# Reshaping a nanobody against the antitoxin HicB

The starting design is a nanobody that rests all three binding loops, CDR1 to CDR3, on the strands and a neighboring helix of the bacterial antitoxin HicB. Every structure and binding effect here is computed rather than measured.

HicB: MSKSETLLAKVKNNPYYPIKVFYSEEDKGFIAVISDLPGCSAFGETEEEALREVKIAQELWIKTARKERRKIPRPSSENMYSGKILARTPKSLHKALMEKAKQEGVSLNQLVVYILSSGLEKRTNPIKP

Starting nanobody: EVQLVESGGGLVQPGGSLRLSCAASGFSFGYFYMSWVRQAPGKGLEWVAVILAGEETKDYVDSVKGRFTISRDNAKKSLYLQMNSLRAEDTAVYYCARVKSLLELYLNPEKLVRGQGTLVTVSS

Numbering runs sequentially along each chain, without an antibody scheme. CDR1 covers a hydrophobic patch and an acidic loop, CDR2 lies against the helix, and CDR3 meets a group of glutamates. All replacements are in the nanobody.

## Ser28→Asp and Lys100→Gln

Ser28 in CDR1 hydrogen-bonds to HicB's Glu26 and Asp27, while Lys100 in CDR3 touches HicB's Phe43 and salt-bridges its Glu45. What happens when both positions become more negative?

Predicted affinity decreases sharply. Gln100 trades the salt bridge for a hydrogen bond to target Glu49, and Asp28 sits near target Glu26, where like charges probably repel.

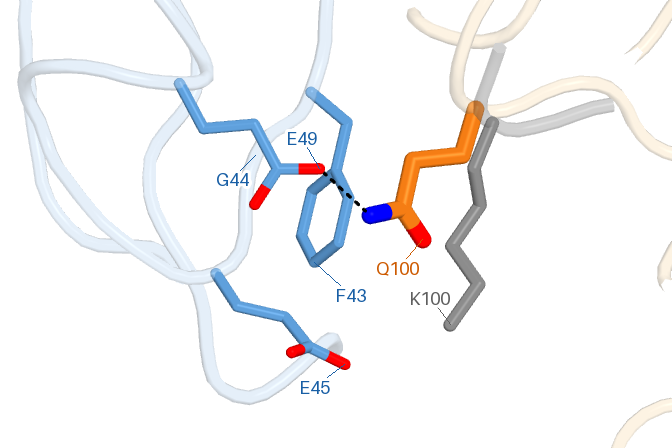
Lys100→Gln near target Phe43, Glu45 and Glu49, with the old side chain gray, the new one orange and target residues blue. Dashes in these pictures mark polar contacts in a single prediction; only those that persist from model to model count as bonds in the text.

## Phe32→Tyr, Tyr33→Asn, Thr57→Val and Ser101→Lys

Phe32 touches target Asp27 and Phe43, Tyr33 target Ala42 and Ala57, and Thr57 target Leu60, Trp61 and Thr64; Ser101 hydrogen-bonds to target Glu53. Does changing all three loops help?

Predicted affinity hardly moves, so the start remains the running best. Tyr32 adds a hydrogen bond to target Asp27, Lys101 salt-bridges target Glu49, Val57 preserves the packing, and Asn33 makes little contact. Gains and losses may cancel.

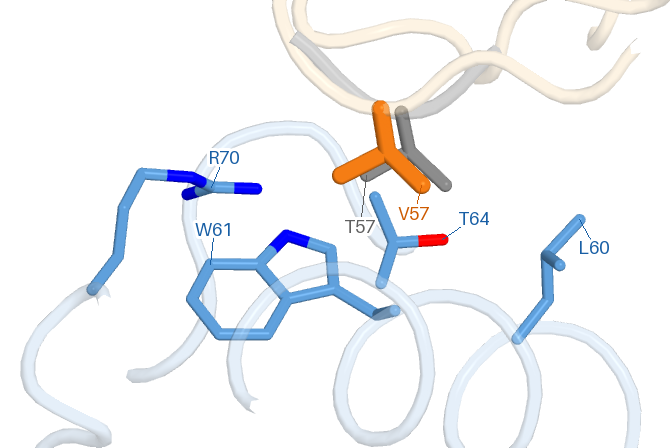
Thr57→Val beside target Leu60, Trp61 and Thr64.

## Ser28→Lys, Tyr31→Val, Ala53→Thr and Gly54→Leu

Ser28 bonds to the acidic loop, and Tyr31 covers HicB's hydrophobic Phe22, Ile31 and Val33. In CDR2, Ala53 grazes target Gly39, with which Gly54 shares a backbone hydrogen bond. How do three larger residues and one smaller fare?

The calculation strongly disfavors them. It finds no reliable pose, so contacts cannot tell us why.

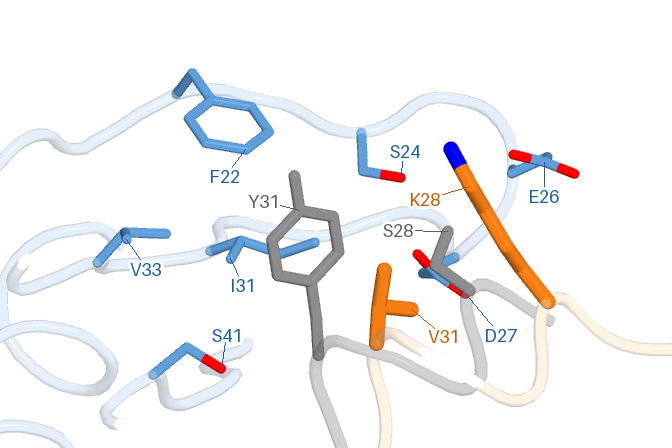
Tyr31→Val and Ser28→Lys with target Phe22, Glu26, Asp27 and Ile31.

## Ala53→Gly

Ala53 only brushes target Gly39 and Ser41. Does removing its methyl group matter?

Predicted affinity increases, and this variant becomes the running best. The contacts are unchanged and offer no explanation, though glycine's flexibility may ease the CDR2 turn.

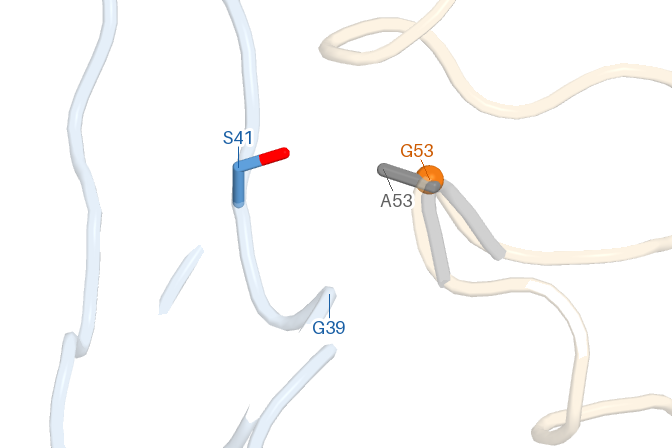
Ala53→Gly near target Gly39 and Ser41.

## Leu52→Arg and Thr57→Ser

On HicB's helix, Leu52 meets target Ala57 and Leu60, and Thr57 meets target Leu60 and Trp61. What do more polar residues do here?

Predicted affinity is far lower. Arg52 hydrogen-bonds to target Ser41 and Ser57 to target Trp61's backbone, but the pose shifts, breaking the bond to target Gly39 and the salt bridge to target Arg70. Charged arginine is probably a poor substitute for leucine's hydrophobic packing.

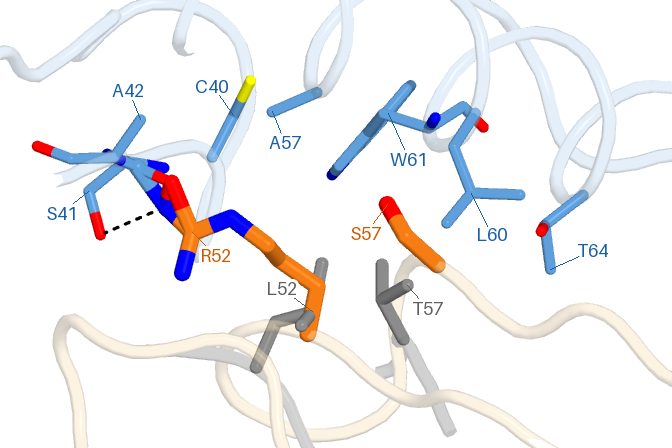
Leu52→Arg and Thr57→Ser near target Ser41, Ala57, Leu60 and Trp61.

## Ser28→Asp and Gly30→Ile

Ser28 bonds to target Glu26 and Asp27, while Gly30 scarcely reaches target Ser41. How does CDR1 take an acid and extra bulk?

The calculation disfavors the pair. Asp28 lies near both target acids, again suggesting repulsion. Ile30 gains nothing, and neighboring Tyr31 loses its backbone bond to target Ser41.

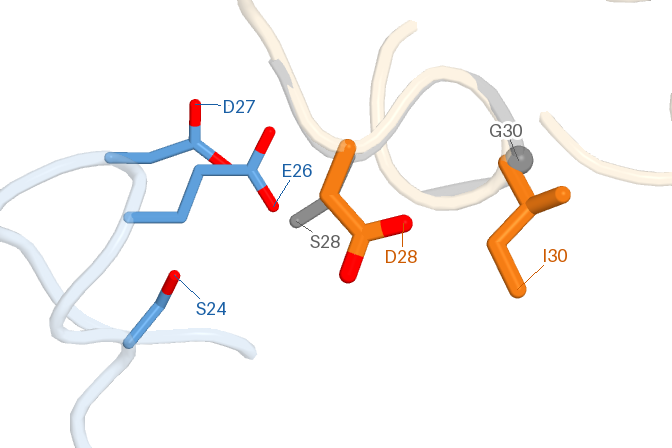
Ser28→Asp and Gly30→Ile with target Ser24, Glu26 and Asp27.

## Gly30→Ser and Tyr31→Val

Gly30 skims target Ser41, and Tyr31 spans the hydrophobic patch. What if the first grows and the second shrinks?

Predicted affinity decreases greatly. Ser30 adds no contact, and within the patch Val31 reaches only target Ile31. Short, branched valine may fit poorly, although its effect is not isolated.

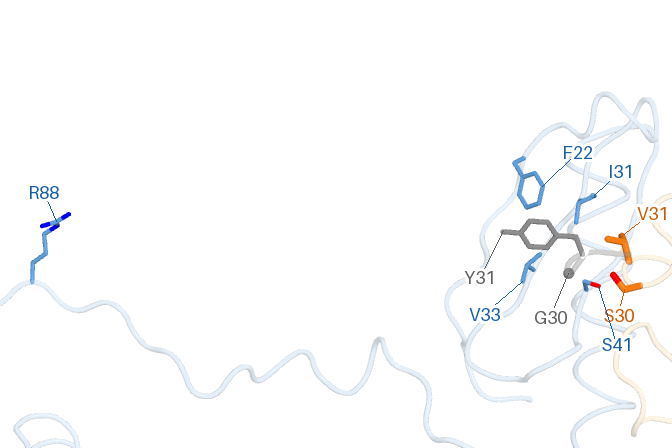
Tyr31→Val and Gly30→Ser near target Phe22, Ile31, Val33 and Ser41.

## Ser101→Arg

Ser101 hydrogen-bonds to Glu53 on HicB's helix. Does a positive charge suit this acidic spot better?

Predicted affinity is about the same, and the running best stands. Arg101 salt-bridges target Glu49 and lies against target Glu53, perhaps only repaying the lost hydrogen bond and the cost of shedding water.

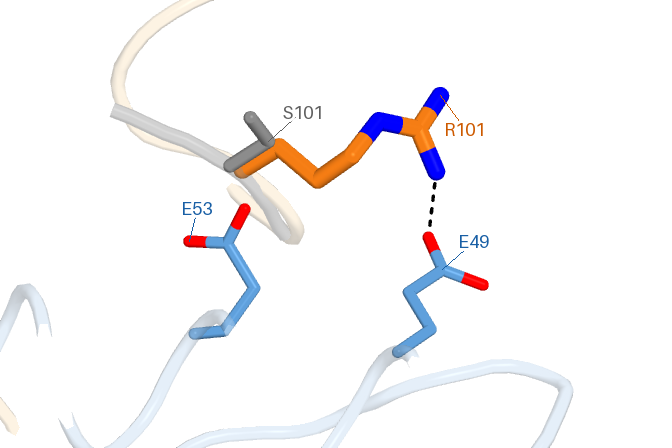
Ser101→Arg beside target Glu49 and Glu53.

## Gly54→Ser and Glu56→Gln

Gly54 bonds to target Gly39's backbone, and Glu56 salt-bridges target Arg70. What follows from adding a small side chain and removing a charge?

Lower predicted affinity follows. Ser54 keeps the backbone bond, while Gln56 hydrogen-bonds to the arginine. Either the lost charge pairing or a stiffer turn could be responsible.

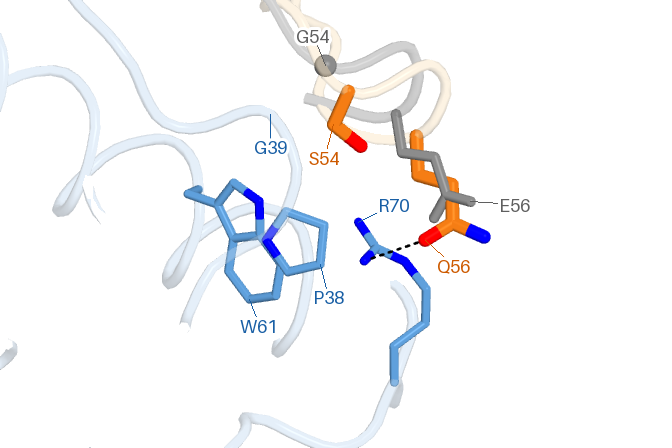
Glu56→Gln and Gly54→Ser near target Gly39 and Arg70.

## Glu56→Asp, Lys100→Asn, Ser101→Arg and Leu102→Phe

Glu56 and Lys100 salt-bridge target Arg70 and Glu45, respectively. Ser101 bonds to target Glu53, and Leu102 touches target Ile56. How does a remodeled CDR3 fare alongside a shorter acid?

The calculation favors it, and all four replacements carry forward. Both old salt bridges disappear, but Asn100 still touches target Phe43 and Arg101 pairs with target Glu49. Phe102 spans target Ile56 and Leu60 and makes a backbone bond to target Glu53. Its broader hydrophobic surface may help, though the gain belongs to the group.

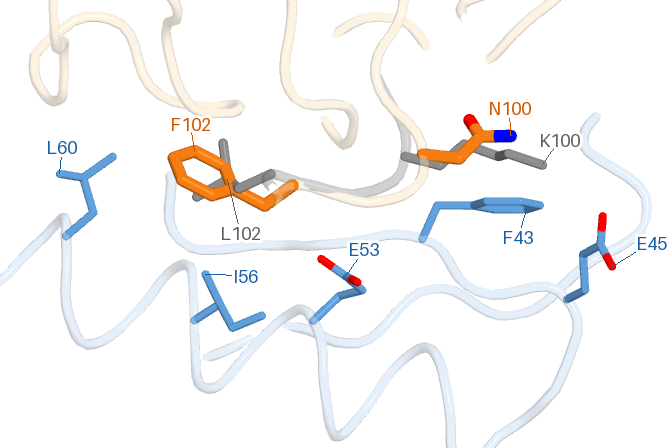
Leu102→Phe and Lys100→Asn with target Phe43, Glu53, Ile56 and Leu60.

## Gly26→Lys, Ser28→Arg, Gly54→His and Asp56→Ser

Gly26 grazes the acidic loop that Ser28 bonds to, Gly54 bonds to target Gly39, and Asp56 lightly brushes target Thr64, Glu68 and Arg70. Does a more positive binder do better?

Predicted affinity is much lower, despite a new salt bridge from binder Arg98 to target Asp27. Lys26 finds no lasting partner, His54 touches target Pro38 and Gly39, and Ser56 stays peripheral. Arg28 loses serine's side-chain hydrogen bonds, suggesting that opposite charge cannot replace a close fit.

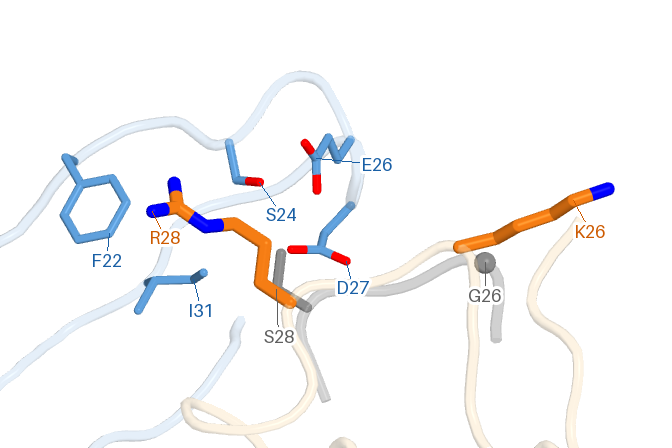
Ser28→Arg and Gly26→Lys near target Glu26 and Asp27.

## Tyr33→Ala and Glu55→Asn

Tyr33 rests on target Ala42 and Ala57 and hydrogen-bonds to target Glu53, while Glu55 in CDR2 has no stable partner. What happens without the ring and the charge?

Predicted affinity is higher, giving a new running best. Neither new residue holds onto HicB, but contacts rearrange. Binder Asp56 gains a backbone bond to target Arg70, binder Asp59 meets target Leu60, and Phe102 exchanges that leucine for target Ala57. Gly54 loses its backbone bond. Removing the ring may let the loops settle differently, though Asn55 could also contribute.

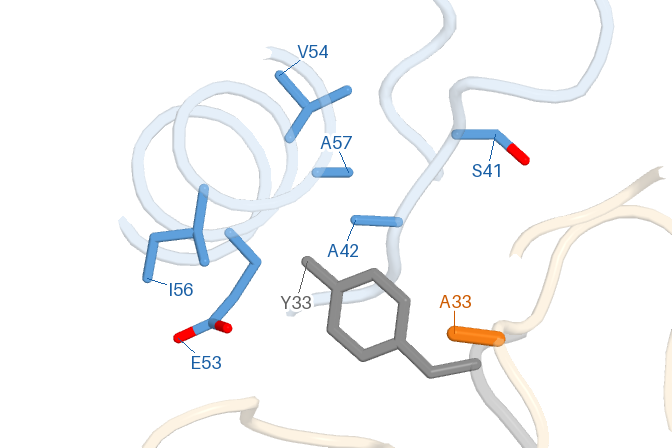
Tyr33→Ala near target Ala42, Glu53 and Ala57.

## Tyr31→Phe

Tyr31 covers target Phe22, Ile31 and Val33, with a backbone bond to target Ser41. Does its hydroxyl count?

The calculation shows no real preference, and tyrosine stays. Phe31 keeps all these contacts, so the hydroxyl seems dispensable.

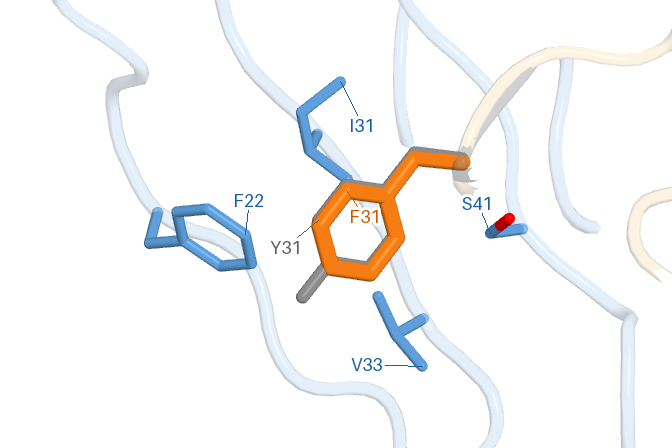
Tyr31→Phe against target Phe22, Ile31 and Val33.

## Tyr31→Leu

Can leucine stand in for Tyr31's ring on that same patch?

Predicted affinity is essentially unchanged, and tyrosine again stays. Leu31 touches target Ile31 but misses the patch's other residues, and binder Phe27 loses its backbone bond to target Glu26. Reduced coverage alone therefore seems unable to explain the earlier valine results.

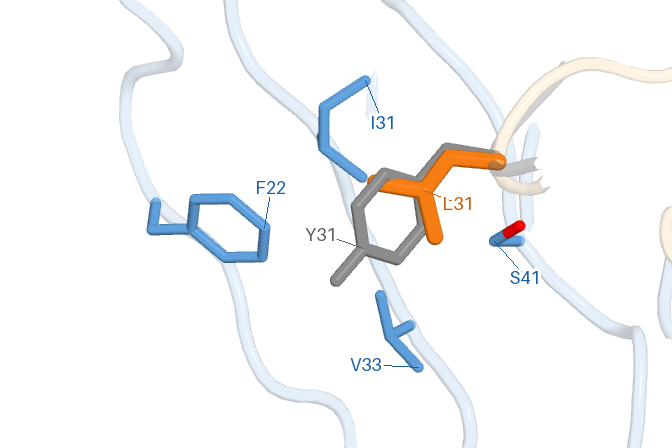
Tyr31→Leu with target Phe22, Ile31 and Val33.

## Phe32→Tyr and Leu52→Ile

Phe32 now touches target Asp27, Ile31 and Phe43, and Leu52 touches target Ala57, Leu60 and Trp61. Do two conservative replacements register?

Predicted affinity decreases. Tyr32 gains a hydrogen bond to target Asp27 but loses target Ile31, and Ile52 loses target Leu60. Looser packing apparently outweighs both that bond and a new salt bridge from binder Asp59 to target Lys63.

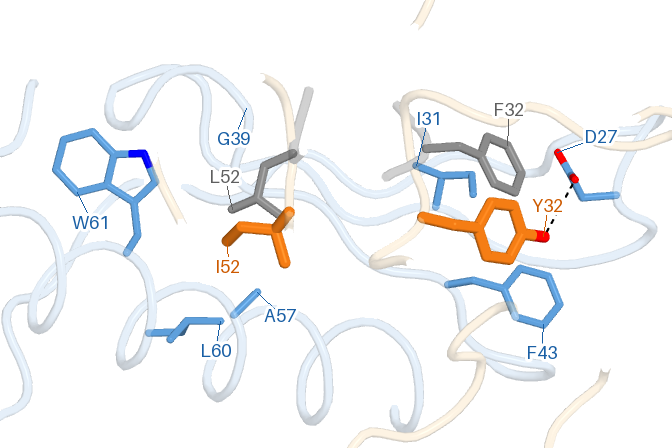
Leu52→Ile and Phe32→Tyr with target Asp27, Phe43, Leu60 and Trp61.

## Phe32→Lys

Phe32 borders HicB's acidic Asp27 as well as its nonpolar Ile31 and Phe43. Would lysine suit this mixed site?

This variant is disfavored by the calculation. Lys32 salt-bridges target Asp27 but loses target Ile31, suggesting that the ring's packing is worth more than the charge pair.

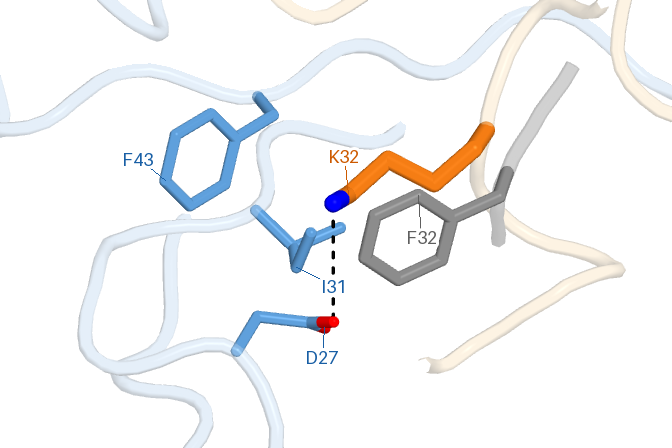
Phe32→Lys beside target Asp27, Ile31 and Phe43.

## Phe27→Asn, Ser28→Ala, Gly54→Leu and Thr57→Met

Phe27 and Ser28 bond to the acidic loop, Gly54 skims target Gly39, and Thr57 rests on target Leu60 and Trp61. What comes of trimming CDR1 while enlarging CDR2?

Predicted affinity is lower. Asn27 keeps the backbone bond, Leu54 meets target Pro38 and Gly39, Met57 trades target Leu60 for target Thr64 and Ala65, and Asp56 salt-bridges target Arg70. Ala28, however, loses serine's hydrogen bonds, a plausible but unisolated cause.

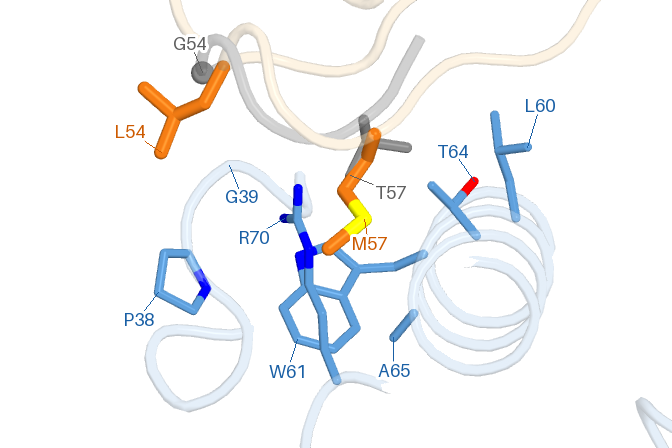
Thr57→Met and Gly54→Leu near target Pro38, Gly39, Trp61 and Thr64.

## What HicB wants from a binder

The overall best carries Tyr33→Ala, Ala53→Gly, Glu55→Asn, Glu56→Asp, Lys100→Asn, Ser101→Arg and Leu102→Phe. Its predicted affinity is far higher than the start's, and its interface is confidently modeled.

Final nanobody: EVQLVESGGGLVQPGGSLRLSCAASGFSFGYFAMSWVRQAPGKGLEWVAVILGGNDTKDYVDSVKGRFTISRDNAKKSLYLQMNSLRAEDTAVYYCARVNRFLELYLNPEKLVRGQGTLVTVSS

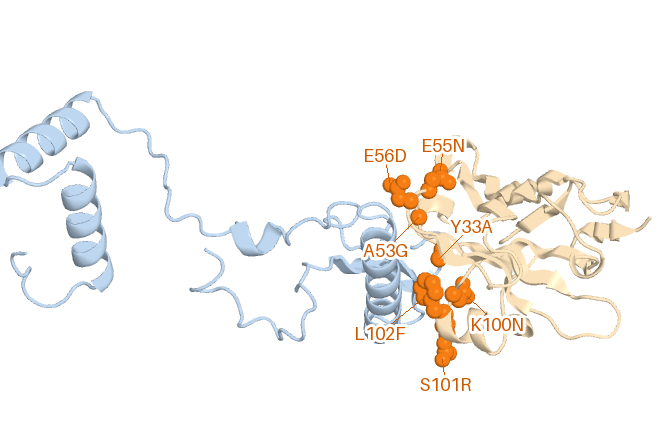
The final complex, with HicB pale blue, the nanobody pale orange and side chains that differ from the start as orange spheres.

In CDR1, the predictions favor small, hydrogen-bonding Ser28 at the acidic loop, a sizable hydrophobic side chain at position 31 (tyrosine, phenylalanine or leucine), and Phe32 against the strands. Along the helix they favor packing by Leu52, Thr57 and Phe102, with flexible Gly53 nearby, whose backbone finally bonds to target Gly39. Ala33 and the new CDR3 residues are favored as parts of combinations.

The predictions argue against an acid or long base at binder position 28, valine at 31, and positive charge at 32 or 52. Every variant replacing Gly54 is also disfavored, though like most of these warnings this rests on grouped replacements. An added salt bridge does not reliably raise predicted affinity, especially when it costs hydrophobic packing.